Sequence variants of a minibinder against a DUF6457 domain-containing protein

The target was a DUF6457 domain-containing protein from Streptosporangiaceae.

Target sequence: MNVLEEWTERVCRELGIDPTQVDRTLVLDLTRDVAHGVARPAAPLTAYLLGLAQGAGTAGPDAAGRLSRMAKDWAAETAETVSAETPSAETPTTETPSDT

Starting binder sequence: SMMEKILKQVIKTLEDTVEDVKDLLEPEVINVLRMLISELKVLLKQGKYKVVAGIAINLMLIIEWDVQDAKDNQ

Backbone model:
């Protein structure tokens, strides 16, 4: 139940990382948003890129939140594109098939 | 250095975990994880310890999430 929390705390302690810089909830929410909204393989890649930018000092504030928003926008755009390409309702006719 | 030794152990743990769960996760996820772990080893040799640590923590969290999600769906 708390295996992930215990693991993160032990890693932070061993590595000398300030646990307040690791927002587990934001990282896990980002993971879910990317896995569900983009693709499951994209989630570990996104986490890698986030860590790379954070370590280089180029991520800026709220980087995980910004990426999560991008994943949700991606999902919404993908859903709209699919819907737009499968109109199951062609207008029956603009002509009277049985006039009179 | 102590940081380098710790990070080598962390990377080893990530690598072993990926191999232990490779049948539980999608092959594309496993392939990405293996690629990223290889990149961590390169960064560690370059002495980029803060970058490696940040990435390793994020990857650990994601592996644990994916494994738990896979177990919940089986």
């Amino acid at each position: 139940m708390n295996v992930l929390e215990e693991w993160t705390e032990r890693v932070c302690r061993e590595l000398g990382i300030d646990p307040t810089q690791v927002d587990r909830t934001l990282v896990l929410d980002l993971t879910r948003d990317v896995a569900h909204g983009v693709a499951r393989p994209a989630a570990p890649l996104t986490a890698y890129l986030l860590g790379l930018a954070q370590g280089a000092g180029t991520a800026g504030p709220d980087a995980a939140g910004r990426l999560s928003r991008m994943a949700k926008d991606w999902a919404a755009e993908t859903a709209e594109t699919v819907s737009a390409e499968t109109p199951s309702a062609e207008t029956p006719t603009t002509e009277t098939p049985s006039d009179t | 250095s102590m940081m380098e030794k710790i990070l080598k152990q962390v990377i080893k743990t990530l690598e072993d975990t990926v191999e232990d769960v490779k049948d539980l996760l999608e092959p594309e996820v496993i392939n990405v994880l293996r690629m990223l772990i290889s990149e961590l080893k390169v960064l560690l040799k370059q002495g980029k310890y803060k970058v490696v640590a940040g990435i390793a923590i994020n990857l650990m969290l994601i592996i644990e999430w994916d494994v738990q999600d896979a177990k919940d769906n089986q």

All structures were modelled, and every effect on binding is a prediction rather than a measurement.

Round 1 changed I to G at position 55 of the starting binder, and computed binding went up. The isoleucine, in helix 3, had pressed against target Y48, G51 and L52, which glycine only grazed. Binder L40, L43 and N58 gained contacts with that patch, although some contacts elsewhere were lost. Removing the side chain probably let the helices sit closer. This variant became the reference, the best design so far and the basis for further mutations.

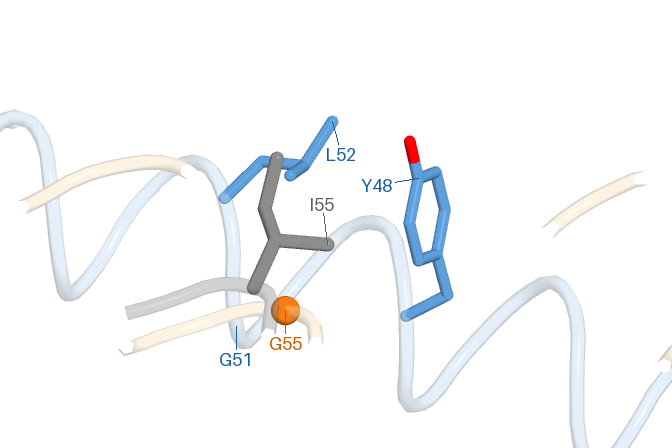
I to G at binder position 55 near target Y48, G51 and L52, with the old side chain gray, the new residue orange and target residues blue. In every panel, a dashed line is a polar contact in that particular model; the discussion ignores those that don't recur across predictions.

In round 2, I to A at position 62 greatly improved the modelled interface. This helix 3 isoleucine had contacted target T31, P44 and A47, whereas alanine kept only P44. Binder K50 reached target G55, while binder V32, E64 and W65 lost contacts. The benefit despite these losses suggested that isoleucine had crowded the site. The mutation was carried forward.

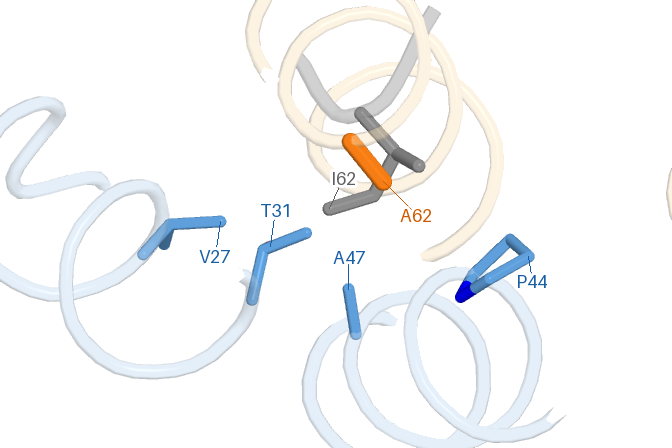
I to A at position 62, with target V27, T31, P44 and A47.

Round 3, L to M at position 40, left computed binding essentially unchanged. Both side chains lay against target Y48 from helix 2, apparently supplying equivalent hydrophobic cover. The reference kept leucine.

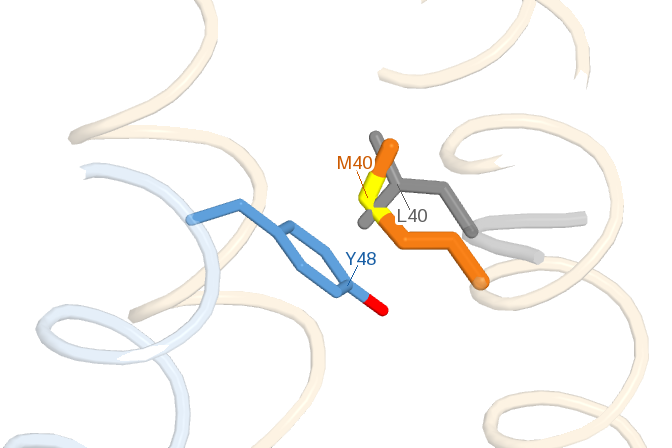
L to M at position 40, beside target Y48.

Round 4 combined L to H at position 33, L to P at position 36 and K to R at position 50, and the variant was predicted to bind far more weakly. In the reference, binder L33 met target P44, L36 met target L45 and Y48, and K50 met target G55. The variant could not be placed reliably, so its contacts were unknown. Proline may have disrupted helix 2, and histidine may have suited a nonpolar patch poorly, but the effects were inseparable. None was retained.

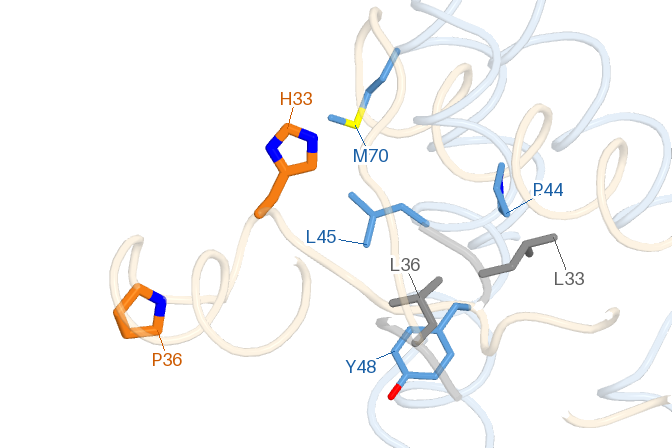
L to P at position 36 and L to H at position 33, overlaid on the reference pose with target P44, L45, Y48 and M70.

In round 5, Q to W at position 9, E to V at position 39 and Y to I at position 49 together underperformed in silico. Binder W9 lay against target W7, as glutamine had, V39 engaged target Y48 more fully than glutamate had, and I49 came just within reach of target L15. These contacts did not explain the decline, and the set was dropped.

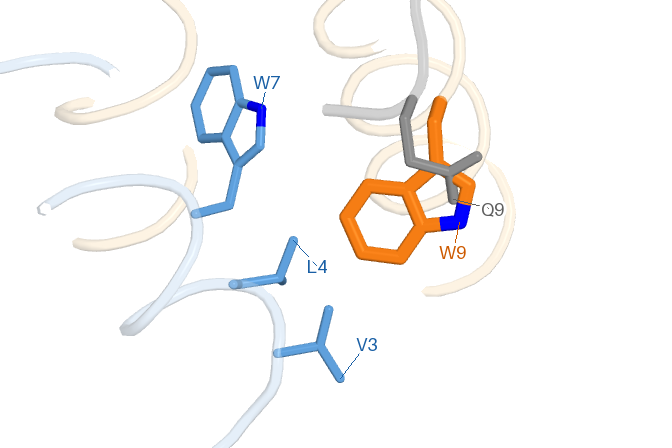
Q to W at position 9, with target V3, L4 and W7.

Round 6 introduced E to D at position 39, W to I at position 65 and D to L at position 66, and computed binding went down. Binder D39 hydrogen-bonded to target Y48. In helix 3, tryptophan had spanned target T31, R32, A35 and R40, whereas isoleucine reached L28, T31 and R32. Binder position 66 traded a salt bridge with target R40 for contact with target P44. Losing the broad aromatic ring was a plausible cause, though not isolated. The reference stood.

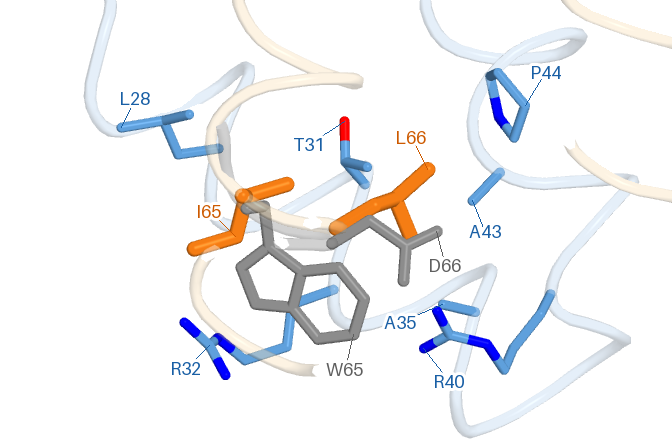
W to I at position 65 and D to L at position 66, with target L28, T31, R32, A35, R40, A43 and P44.

With I to E at position 6, L to I at position 33 and D to L at position 66, the round 7 variant was predicted to bind more tightly. Binder position 6, in helix 1, gave up packing against target W7 and V11 and placed a like charge near target E14, which is ordinarily unfavorable. Binder I33 preserved the contact with target P44, and L66 joined it there, relinquishing the aspartate's salt bridge to target R40. Binder E26 gained contact with that arginine. Extra nonpolar cover on the proline may have helped, but L66 had also appeared in round 6, and no single mutation could be credited. All three entered the reference.

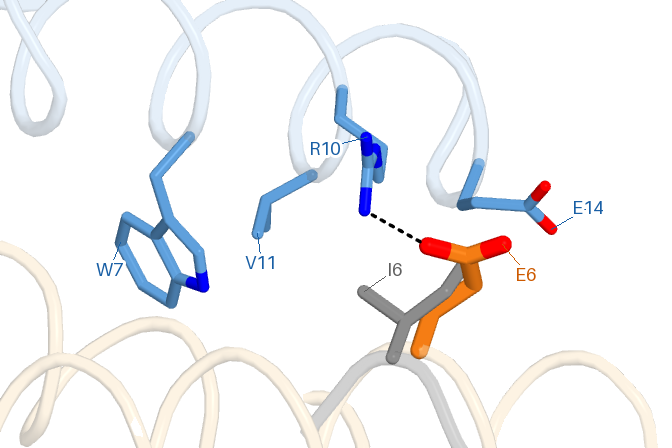
I to E at position 6, with target W7, R10, V11 and E14.

Round 8 changed G to Y at position 55, and the modelled interface deteriorated sharply. Tyrosine contacted target Y48, G51 and L52, but binder L40 lost target Y48, and binder V51 lost target L52 and A56. Like the original isoleucine, it probably wedged the helices apart. Glycine was kept.

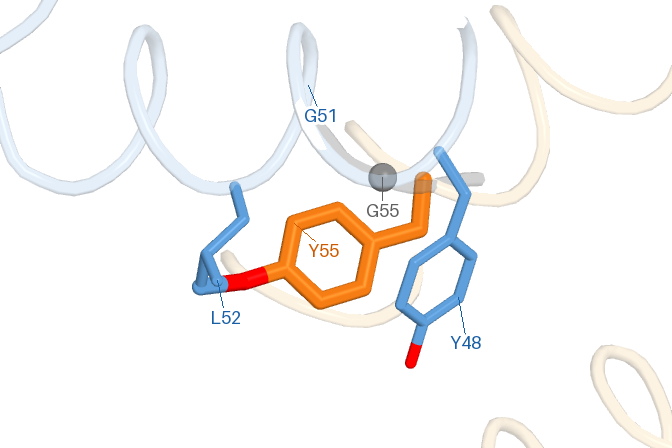
G to Y at binder position 55, with target Y48, G51 and L52.

In round 9, V to I at position 10 made no appreciable difference in silico. Either branched side chain rested against target W7 from helix 1, and valine stayed.

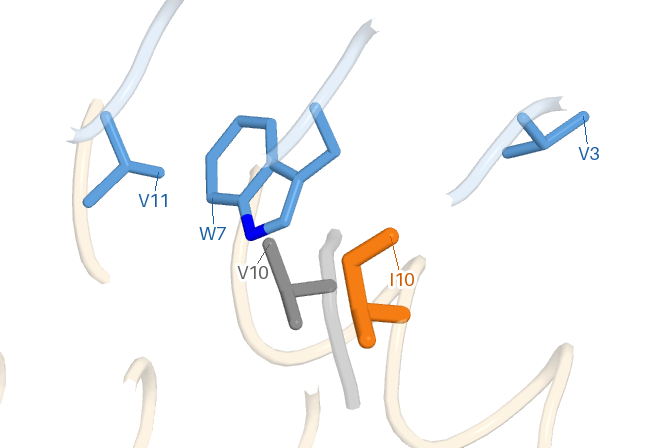
V to I at position 10, with target V3, W7 and V11.

Round 10 combined M to R at position 2, E to A at position 26 and A to Q at position 53, and computed binding held steady. Binder position 2 lost a marginal contact with target E14, loop position 26 lost its salt bridge to target R40, and Q53 settled against target L15. The salt bridge was therefore either dispensable or compensated for. The set was not adopted.

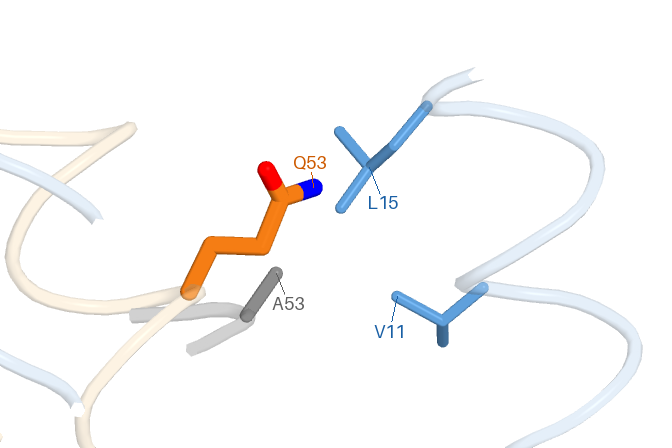
A to Q at position 53, with target V11 and L15.

After D to Q at position 69 in round 11, predicted binding was about the same. Hydrogen bonds to target H36 and R40 replaced the salt bridge with R40, suggesting that a neutral polar group could serve here. The reference retained aspartate.

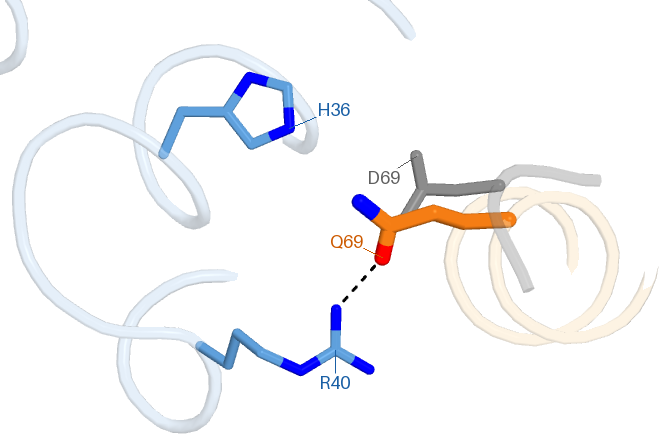
D to Q at position 69, with target H36 and R40.

Round 12, L to M at position 36, matched the reference in silico. Methionine kept target L45 and Y48 but lost P44, while binder V32, E39 and L59 gained contacts on the same patch, perhaps offsetting that loss. It was not carried forward.

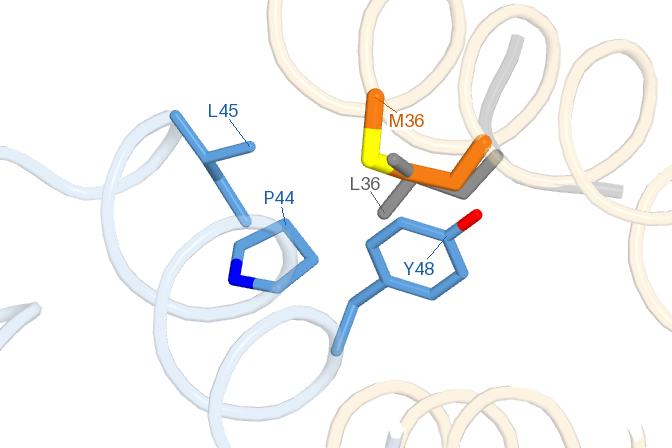
L to M at position 36, with target P44, L45 and Y48.

In round 13, L to I at position 36 also left computed binding level. Isoleucine preserved the contacts with target P44, L45 and Y48, consistent with a site that accepted nonpolar side chains of similar size. Leucine remained.

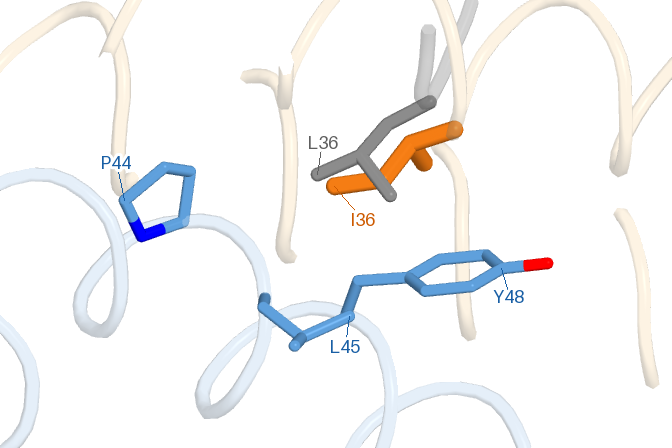
L to I at position 36, with target P44, L45 and Y48.

Round 14 changed V to I at position 29, with little effect on predicted binding. Both residues met target R40 and P41 from helix 2, so the added carbon reached no new partner. The reference was unchanged.

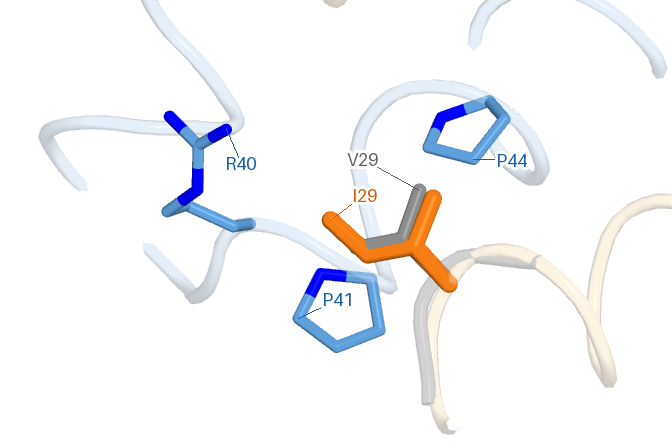
V to I at position 29, with target R40, P41 and P44.

Round 15 brought L to V at position 25, L to Y at position 36 and D to A at position 69, and computed binding went down steeply. Binder V25 lost the leucine's glancing contact with target R40, and A69 could not form a salt bridge to it. Binder Y36 still contacted target P44, L45 and Y48. The bulkier ring or the missing polar partner for the arginine might have been responsible, but neither was tested alone. The set was discarded.

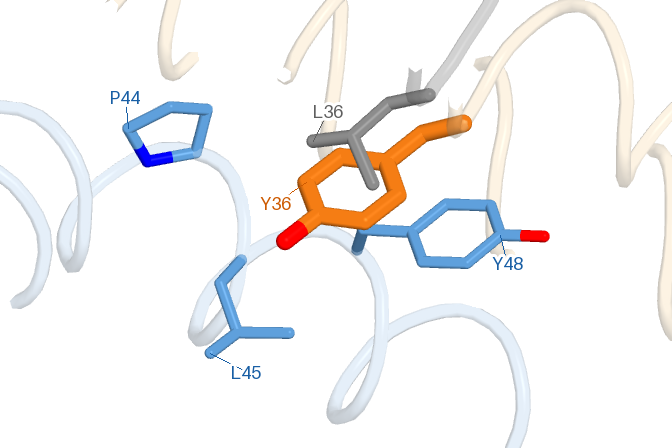
L to Y at position 36, with target P44, L45 and Y48.

In round 16, E to D at position 6 performed comparably to the reference in silico. The shorter acid no longer lay close to target E14 and only brushed target W7, suggesting that the like-charge pairing had cost little. Glutamate stayed.

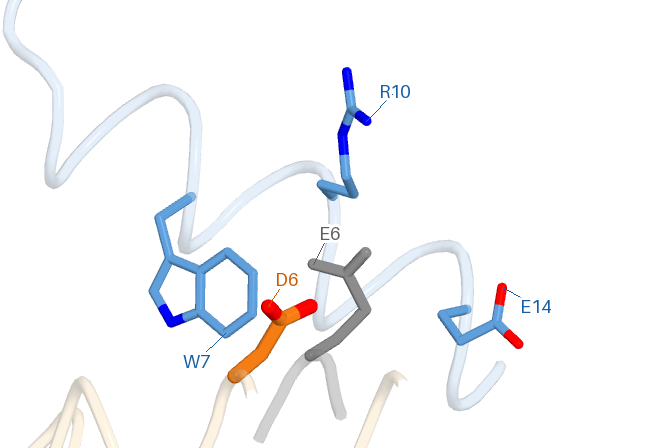
E to D at position 6, with target W7, R10 and E14.

Round 17 combined N to E at position 58, L to K at position 59 and L to Y at position 66, and the variant severely underperformed in silico. Binder N58 had nestled against target V27, A47 and G51, hydrogen-bonding to the A47 backbone and to target Q54. Binder L59 had skimmed target P44 and Y48, and L66 had covered that proline. No dependable placement emerged for the variant. New charges in a close-fitting, largely nonpolar region may have been costly, as may the larger tyrosine. None was kept.

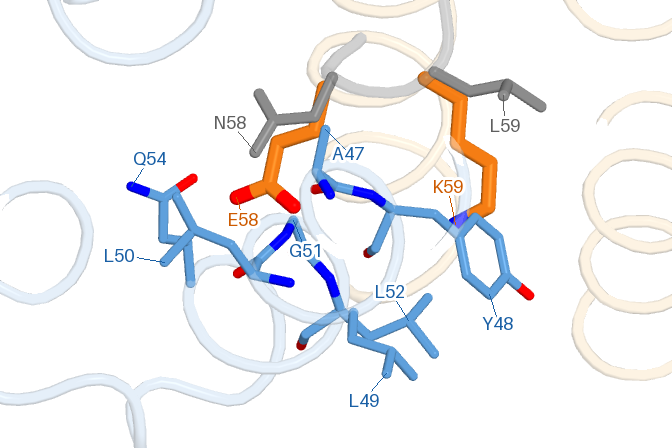
N to E at position 58 and L to K at position 59, overlaid on the reference pose with target A47 through L52 and Q54.

Round 18, G to S at position 54, produced no clear change in computed binding. Glycine had lightly touched target G51 and L52, and serine fitted against G51, apparently small enough to be accommodated. It was not adopted.

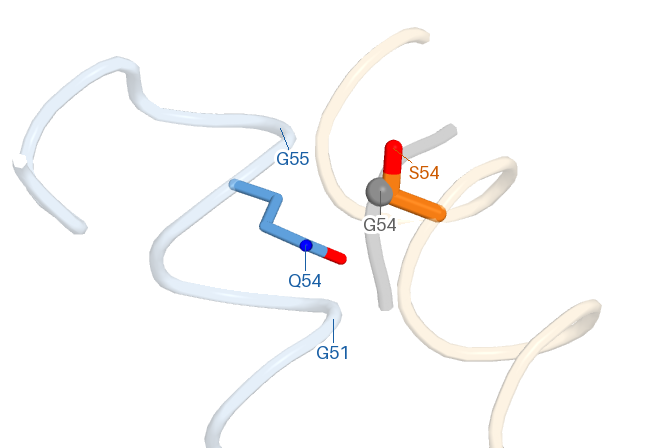
G to S at binder position 54, with target G51, Q54 and G55.

In round 19, A to D at position 56 was predicted to be neutral for binding. Neither residue made sustained contact with the target, which probably explained why the charge was tolerated. Alanine was retained.

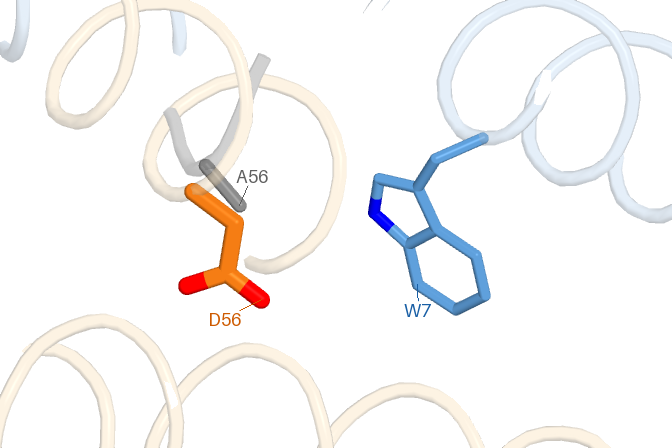
A to D at binder position 56, with target W7.

The best design overall was the round 7 variant, carrying E6, I33, G55, A62 and L66. It far outperformed the starting binder in silico, and its interface was modelled with confidence.

Final binder sequence: SMMEKELKQVIKTLEDTVEDVKDLLEPEVINVIRMLISELKVLLKQGKYKVVAGGAINLMLAIEWLVQDAKDNQ

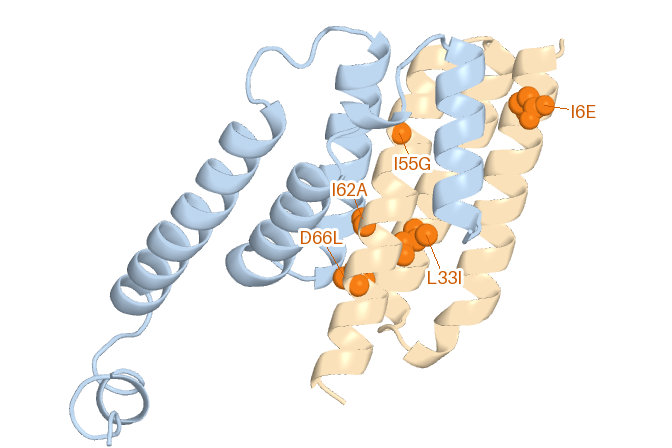
The final complex, with the target pale blue, the binder pale orange and side chains that differ from the start as orange spheres.

The predictions favored, above all, small residues where binder helix 3 approached the target: glycine at position 55, facing target Y48, G51 and L52, and alanine at position 62, facing target P44. Around them, medium-sized nonpolar side chains at binder positions 33, 36, 40, 43 and 66 covered target P44, L45, Y48 and L52, with conservative exchanges tolerated where tried. Binder N58 supplied hydrogen bonds, and W65 laid a broad ring across target L28, T31, R32 and A35, although neither was mutated alone. At binder position 69, either aspartate or glutamine suited target R40.

The clearest thing to avoid was bulk at binder positions 55 and 62, even when it added direct contacts. Less certainly, because they appeared only in combinations, the predictions disfavored proline or tyrosine at position 36, charges at positions 58 and 59, a smaller side chain at position 65 and alanine at position 69.